# Mutating a nanobody against a bacterial HIT domain-containing protein

Target, a bacterial HIT domain-containing protein: MTRGHTLVIPKRHVASYFDLHEPEVNAIHKMLSMTKKNLEEQDKTVTGFNVGVNVGKDAGQSIFHVHVHLIPRRKGDMENPQGGVRGVIPSKRTY

Starting nanobody (VHH): EVQLLESGGGEVQPGGSLRLSCAASGFTLRNYDMSWYRQAPGKQREWVSVIKRDGSTDYAESVKGRFTISRDNAKNTLYLQMSSLRAEDTAVYYCVRIDIPSGPDSDVIVMYWGQGTLVTVKP

This is the structural model for those sequences.
Amino acid sequence: MTRGHTLVIPKRHVASYFDLHEPEVNAIHKMLSMTKKNLEEQDKTVTGFNVGVNVGKDAGQSIFHVHVHLIPRRKGDMENPQGGVRGVIPSKRTY
Amino acid sequence: EVQLLESGGGEVQPGGSLRLSCAASGFTLRNYDMSWYRQAPGKQREWVSVIKRDGSTDYAESVKGRFTISRDNAKNTLYLQMSSLRAEDTAVYYCVRIDIPSGPDSDVIVMYWGQGTLVTVKP
Repeated sequence: MTRGHTLVIPKRHVASYFDLHEPEVNAIHKMLSMTKKNLEEQDKTVTGFNVGVNVGKDAGQSIFHVHVHLIPRRKGDMENPQGGVRGVIPSKRTY
Repeated sequence: EVQLLESGGGEVQPGGSLRLSCAASGFTLRNYDMSWYRQAPGKQREWVSVIKRDGSTDYAESVKGRFTISRDNAKNTLYLQMSSLRAEDTAVYYCVRIDIPSGPDSDVIVMYWGQGTLVTVKP
């Protein structure tokens, strides 16, 4: 886990991000936004973020309950960060 | 800022003991539910134990009687005492702070994760 890695999880048991109720989506966004701001203010090494959700077994969802990841990123934490979330299939990371 | 720094991992023989520590900063540890999770190589992340802010504790069945979660509020530190270690206890162990927001955001839980500490139980 990268320092500051955060998960936001609905209380209701729901497996798919796309089955979240609107109040849950709003609460997730609010918590992600607040956490991002706090991390940036208190840790100046944080210069970027990835936000991601695994939906379905074939996308790597291992616990069938929504987990929204906030992943702080720092200069030099990956040799070649270009592509970001496209790198979930490494051969298709670049255009 | 919430920071969680785990320590105390290492190599140990079967039947041995280790104590994991999680130094917390940026918050008062006793005001939150605190948890240990672990992830073995190639396995799903697994809940291990929780100590709730009221002091009550709970454990995964696989570790009951062998692991003890505790906290030292004066040092703002969470502990996991592991005894009778087995090969299947080999994993990266994570300290987790659990936030349950009040009011309109109460539909979600926020989990703040440490970086993890590796425990290896030699076969």

Numbering is sequential along each chain, so residues numbered 100 or above are always the binder's. All structures and binding effects are computed estimates, untested by experiment.

The nanobody's CDR3 runs alongside a target strand. Asp107, Ile109, Met111 and framework Trp113 make backbone-to-backbone hydrogen bonds with target Lys11, Ile9, Leu7 and His5, respectively. Pro101, Asp105, Val108 and Val110 meet a neighbouring target helix carrying Ala27, Lys30 and Met31. Each mutant is built on, and compared with, the baseline: the best design so far.

## 1. V108L and I109V

Predicted affinity decreases with V108L and I109V. In the baseline, Val108 nestles among target Val8, Ile9, Pro10 and Ala27, while Ile109 leans on target Lys11. Both mutations keep hydrophobic character but change shape. The mutant cannot be placed reliably, so the cause is unclear.

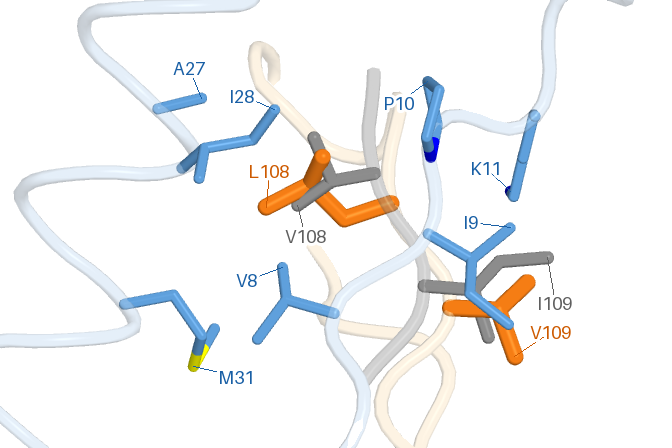
V108L and I109V, with old side chains gray, new ones orange and target residues, including Val8, Lys11 and Ala27, blue. Dashes in these pictures mark polar contacts in a single prediction; only those that persist from model to model count as bonds in the text.

## 2. D107G and V110F

The D107G, V110F mutant comes out far behind in the prediction, without a dependable binding mode. Val110 normally touches target Val8 and Met31, where a phenyl ring may be too bulky. Glycine could also loosen the backbone that pairs with target Lys11.

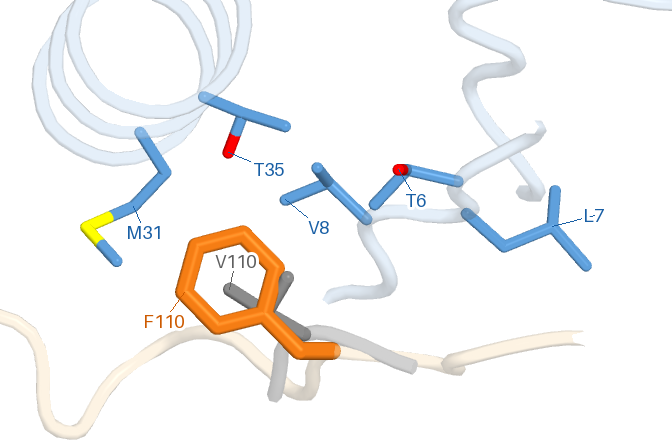
V110F beside target Val8, Met31 and Thr35.

## 3. D107W and V108E

Together, D107W and V108E have a strongly negative predicted effect. No trustworthy complex emerges, but glutamate would bring a charge into Val108's nonpolar surroundings, a plausible penalty. Tryptophan's share cannot be separated.

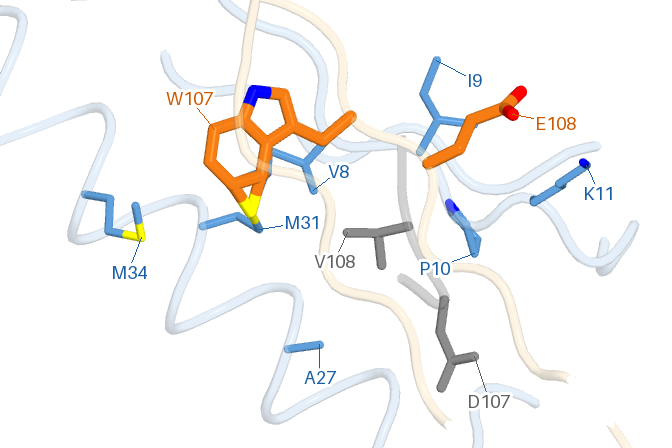
V108E and D107W near target Val8, Pro10, Lys11 and Ala27.

## 4. S106G and M111Q

With S106G and M111Q, predicted affinity increases, and both enter the baseline. Gly106 keeps the backbone hydrogen bond to target Lys11, so serine's hydroxyl appears dispensable. Gln111 still pairs with target Leu7 and rests against Ile9, though its packing against Leu7 is absent in this model. These contacts do not explain the gain.

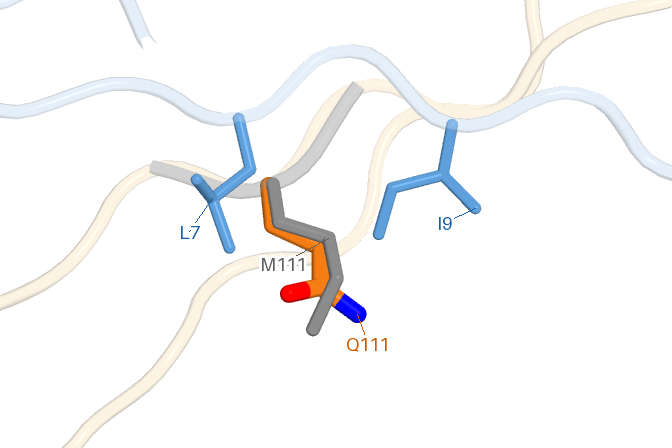
M111Q beside target Leu7 and Ile9.

## 5. G106Q and V110T

Combining G106Q with V110T is expected to give a much weaker binder. Its placement is uncertain. Threonine resembles valine in shape but would present a hydroxyl to hydrophobic target Met31, and glutamine may be awkward where Gly106 approaches target Lys11.

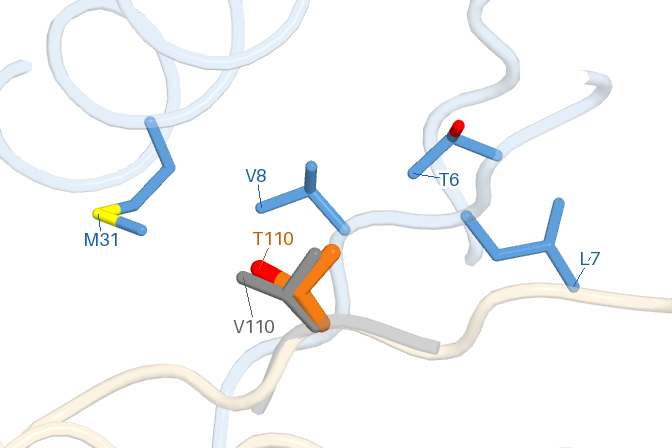
V110T near target Val8 and Met31.

## 6. I109P and Y112F

The modelled interface deteriorates sharply with I109P and Y112F, leaving no convincing pose. Proline lacks an amide hydrogen, so it probably disrupts Ile109's backbone pairing with target Ile9. Phenylalanine retains the ring of Tyr112, which lies against target Thr6, and looks milder, although it is not tested alone.

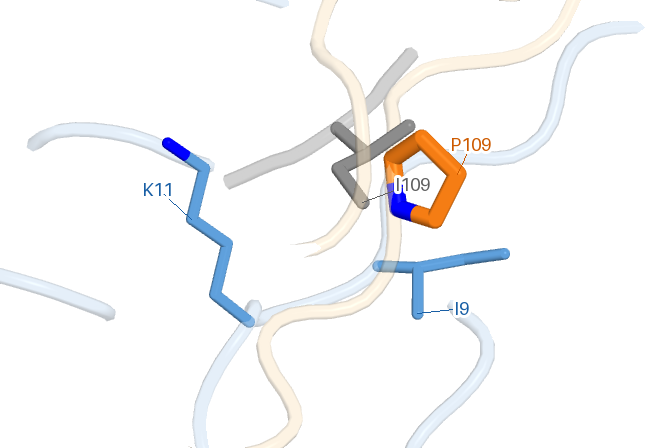
I109P laid onto the earlier design's pose, beside target Ile9 and Lys11.

## 7. V108W and I109D

V108W plus I109D greatly decreases predicted affinity. Without a reliable structure, the reasons are conjecture: tryptophan may overfill the space between target strand and helix, while aspartate gives up the hydrophobic, strand-favoring side chain lying along target Lys11.

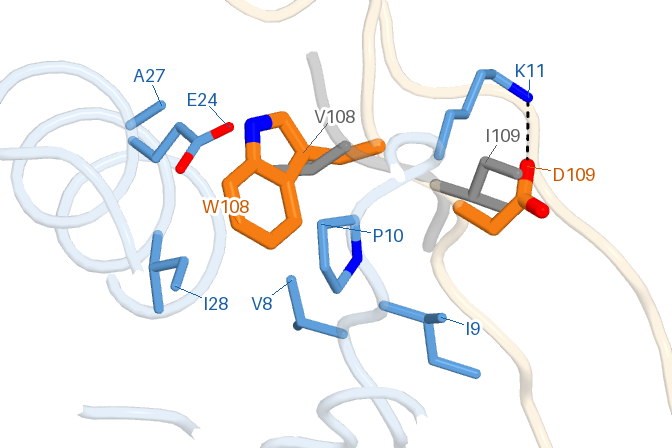
V108W and I109D near target Val8, Lys11, Glu24 and Ala27.

## 8. D105F and V108L

The mutant with D105F and V108L comes out ahead in the prediction and becomes the baseline. Phe105 gives up aspartate's salt bridge to target Lys30, but still contacts Lys30 and Met31 and now reaches Met34. Leu108 keeps target Val8 and Ala27, exchanging Ile9 and Pro10 for Ile28 and Met31.

Broader hydrophobic coverage of the helix plausibly outweighs losing both the salt bridge and a hydrogen bond from binder Val2 to target Gln42. V108L also appears in mutant 1, so its partner mutation or background evidently matters.

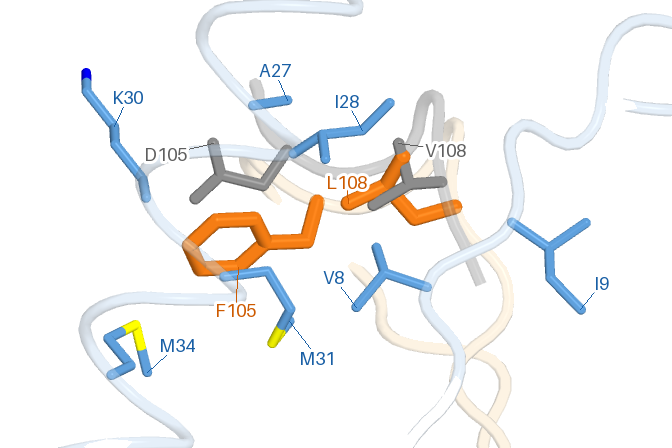
V108L and D105F with target Ala27, Ile28, Lys30, Met31 and Met34.

## 9. P104M and D107E

Predicted affinity is essentially unchanged by P104M and D107E, and neither is kept. Met104, like proline, only grazes the target helix. Glu107 preserves the backbone bond to target Lys11 but brings its negative charge near target Glu24, offering no obvious advantage.

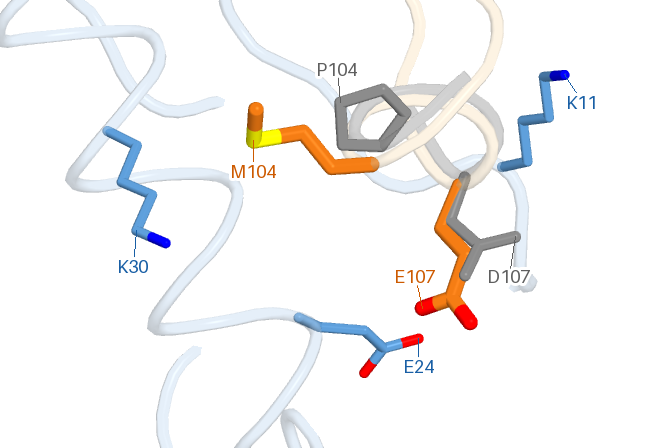
D107E and P104M with target Lys11, Glu24 and Lys30.

## 10. I100H and G106A

The modelled interface improves with I100H and G106A, so both are carried forward. Ile100 only brushes target Lys11, and His100 has no consistent target contact. Ala106 retains the backbone hydrogen bond to Lys11.

Elsewhere, binder Val2 regains its bond to target Gln42, and Pro101 settles back against target Met31. The benefit may be indirect, perhaps through alanine restraining the loop, but neither mutation can be credited alone.

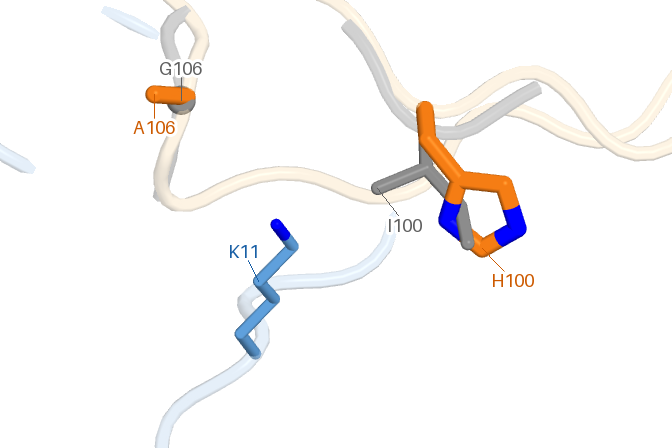
G106A and I100H around target Lys11.

## 11. D107G and Q111E

The predicted effect of D107G with Q111E is neutral, and the baseline stays. Both backbone pairings survive, and Glu111 lies against target Leu7 and Ile9, as Gln111 does in the current baseline. Glycine's tolerance at 107 here suggests that V110F is the larger problem in mutant 2.

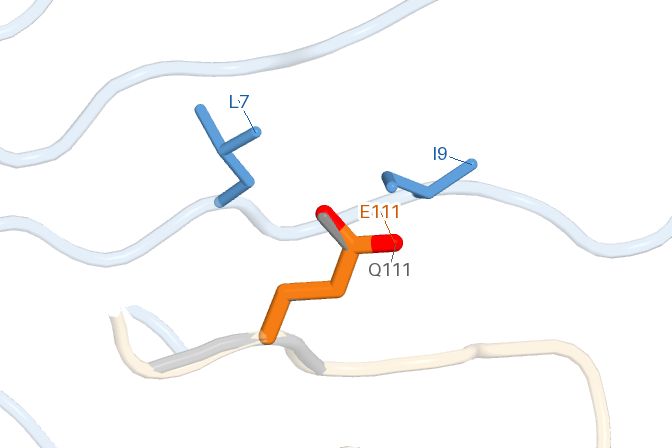
Q111E alongside target Leu7 and Ile9.

## 12. P101L and Q111M

P101L and Q111M put this mutant far behind in the prediction. Yet Leu101 still touches target Met31, and Met111 keeps glutamine's contacts with target Leu7 and Ile9. The contacts leave the drop unexplained, though losing proline's rigidity could contribute.

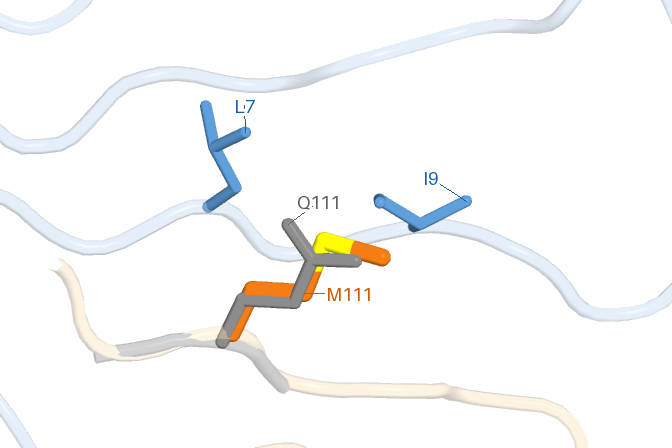
Q111M next to target Leu7 and Ile9.

## 13. D107L and Y112L

A weaker binder is expected from D107L and Y112L. The pose shifts: Leu107 takes up the target patch of Val8, Ala27, Ile28 and Met31 previously held by Leu108, and Ala106 takes over backbone pairing with target Lys11. The extra leucine may be encouraging a slip in strand register.

Leu112 loses tyrosine's contact with target Thr6. The framework also trades contacts with target Gln42 and Ser62 for Ile63 and His67.

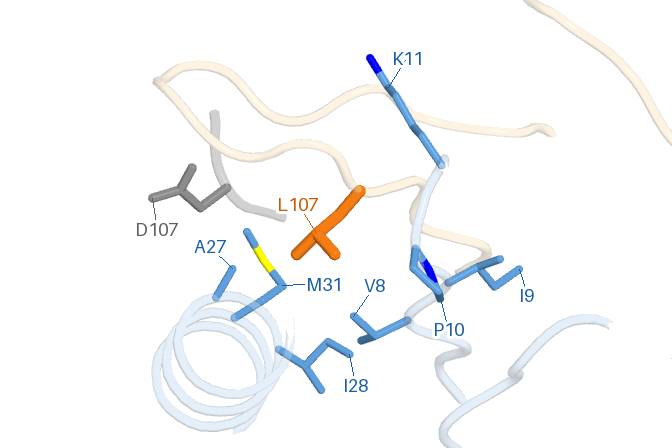
D107L, with the old binder laid onto the new pose, near target Val8, Ala27, Ile28 and Met31.

## 14. P104Q and Y112G

Predicted affinity falls steeply with P104Q and Y112G, and the binding geometry is unresolved. Pro104 hardly reaches target Ala27 but may shape the loop. Glycine removes the ring that covers target Thr6 and may destabilize the paired strand.

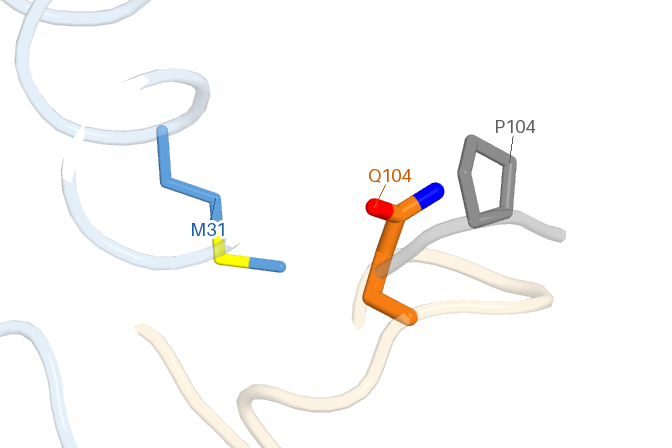
P104Q with target Met31.

## 15. A106Q and L108Q

For A106Q with L108Q, the predicted effect is strongly negative. Gln106 keeps the backbone bond to target Lys11. Gln108 gains a hydrogen bond to the backbone of target Ala27 but loses leucine's contacts with Val8 and Met31. That bond probably cannot repay the lost hydrophobic packing, although Gln106, also present in mutant 5, may contribute.

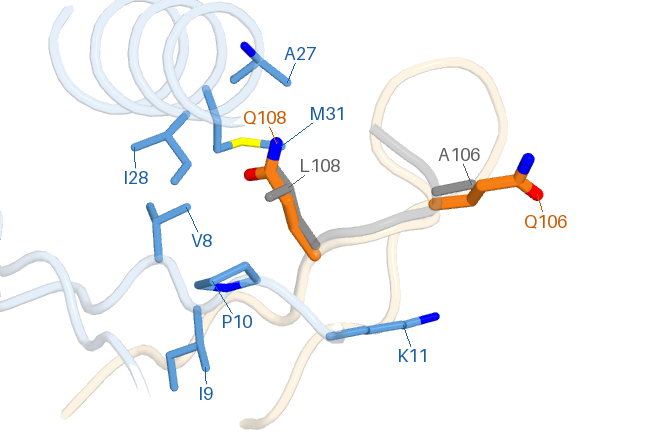
L108Q and A106Q among target Val8, Lys11, Ala27, Ile28 and Met31.

## 16. A106W and V110W

The A106W, V110W mutant is expected to bind much more weakly. No credible pose is found. Either indole could crowd the site, but the result fits the idea that position 110, beside target Met31, has little spare room.

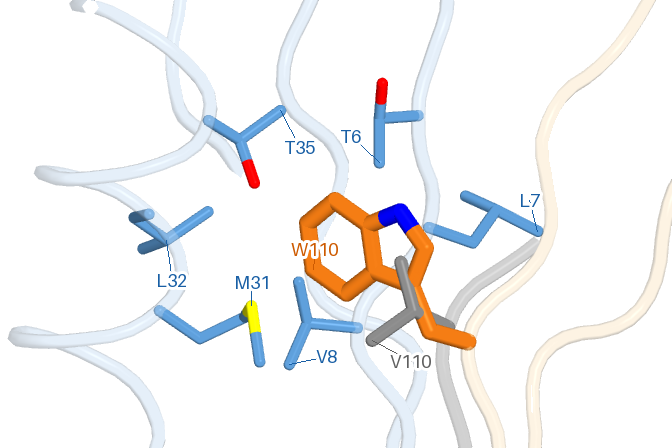
V110W laid onto the earlier design's pose, near target Val8, Met31, Leu32 and Thr35.

## 17. F105G and Q111V

With F105G and Q111V, the modelled interface deteriorates badly. Phe105 spans target Ala27, Lys30, Met31 and Met34, whereas glycine merely skims Met31. Val111 keeps its bond and packing with target Leu7 but no longer reaches Ile9. Lost coverage of helix and strand probably accounts for the decline.

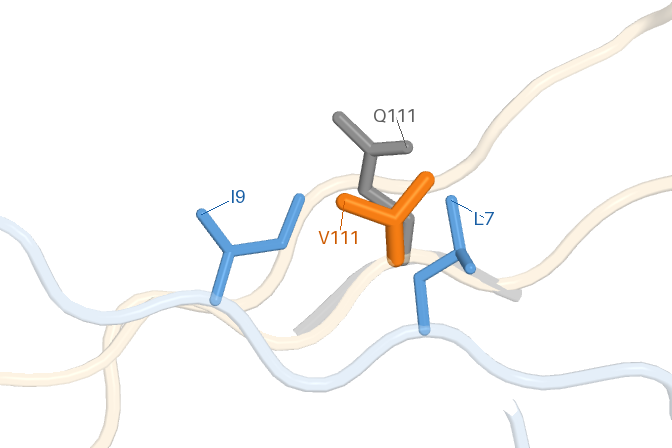
Q111V beside target Leu7 and Ile9.

## 18. I109T and Q111M

I109T and Q111M decrease predicted affinity. Thr109 maintains backbone pairing with target Ile9 but loses isoleucine's packing against Lys11, while Met111 preserves the existing contacts. The lost packing is a reasonable suspect, but methionine is also on the losing side of comparisons 4 and 12.

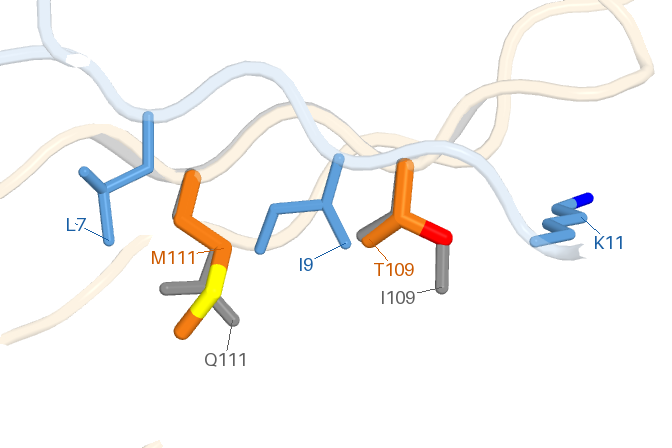
Q111M and I109T with target Leu7, Ile9 and Lys11.

## The final design and what the target wants

Mutant 10 is the overall best: EVQLLESGGGEVQPGGSLRLSCAASGFTLRNYDMSWYRQAPGKQREWVSVIKRDGSTDYAESVKGRFTISRDNAKNTLYLQMSSLRAEDTAVYYCVRIDHPSGPFADLIVQYWGQGTLVTVKP

It carries I100H, D105F, S106A, V108L and M111Q and comes out far ahead of the start in the prediction, with moderate confidence in its modelled interface.

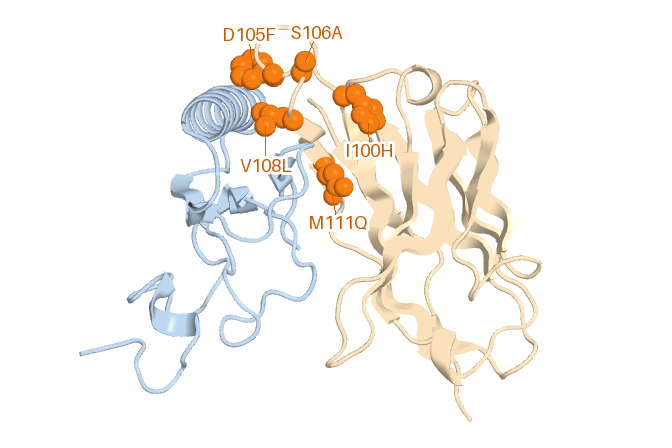
The final complex, with target pale blue, binder pale orange and side chains that differ from the start as orange spheres.

The predictions favor a CDR3 that pairs with the target strand through binder positions 107, 109 and 111, continued by Trp113, while covering the helix around target Met31 with hydrophobic side chains. Because mutations come in pairs, individual preferences are inferences.

The favored combination has phenylalanine at 105, leucine at 108, isoleucine at 109 and a compact valine at 110, supported by Pro101, Tyr112 and a small residue at 106. Position 111 suits glutamine or glutamate, both long enough to reach target Ile9. Position 107 works mainly through its backbone and accepts aspartate, glutamate or glycine.

The predictions argue against proline at 109, polar or very large residues at 108 and 110, bulky hydrophobics at 107, and stripping away the rings at 105 and 112.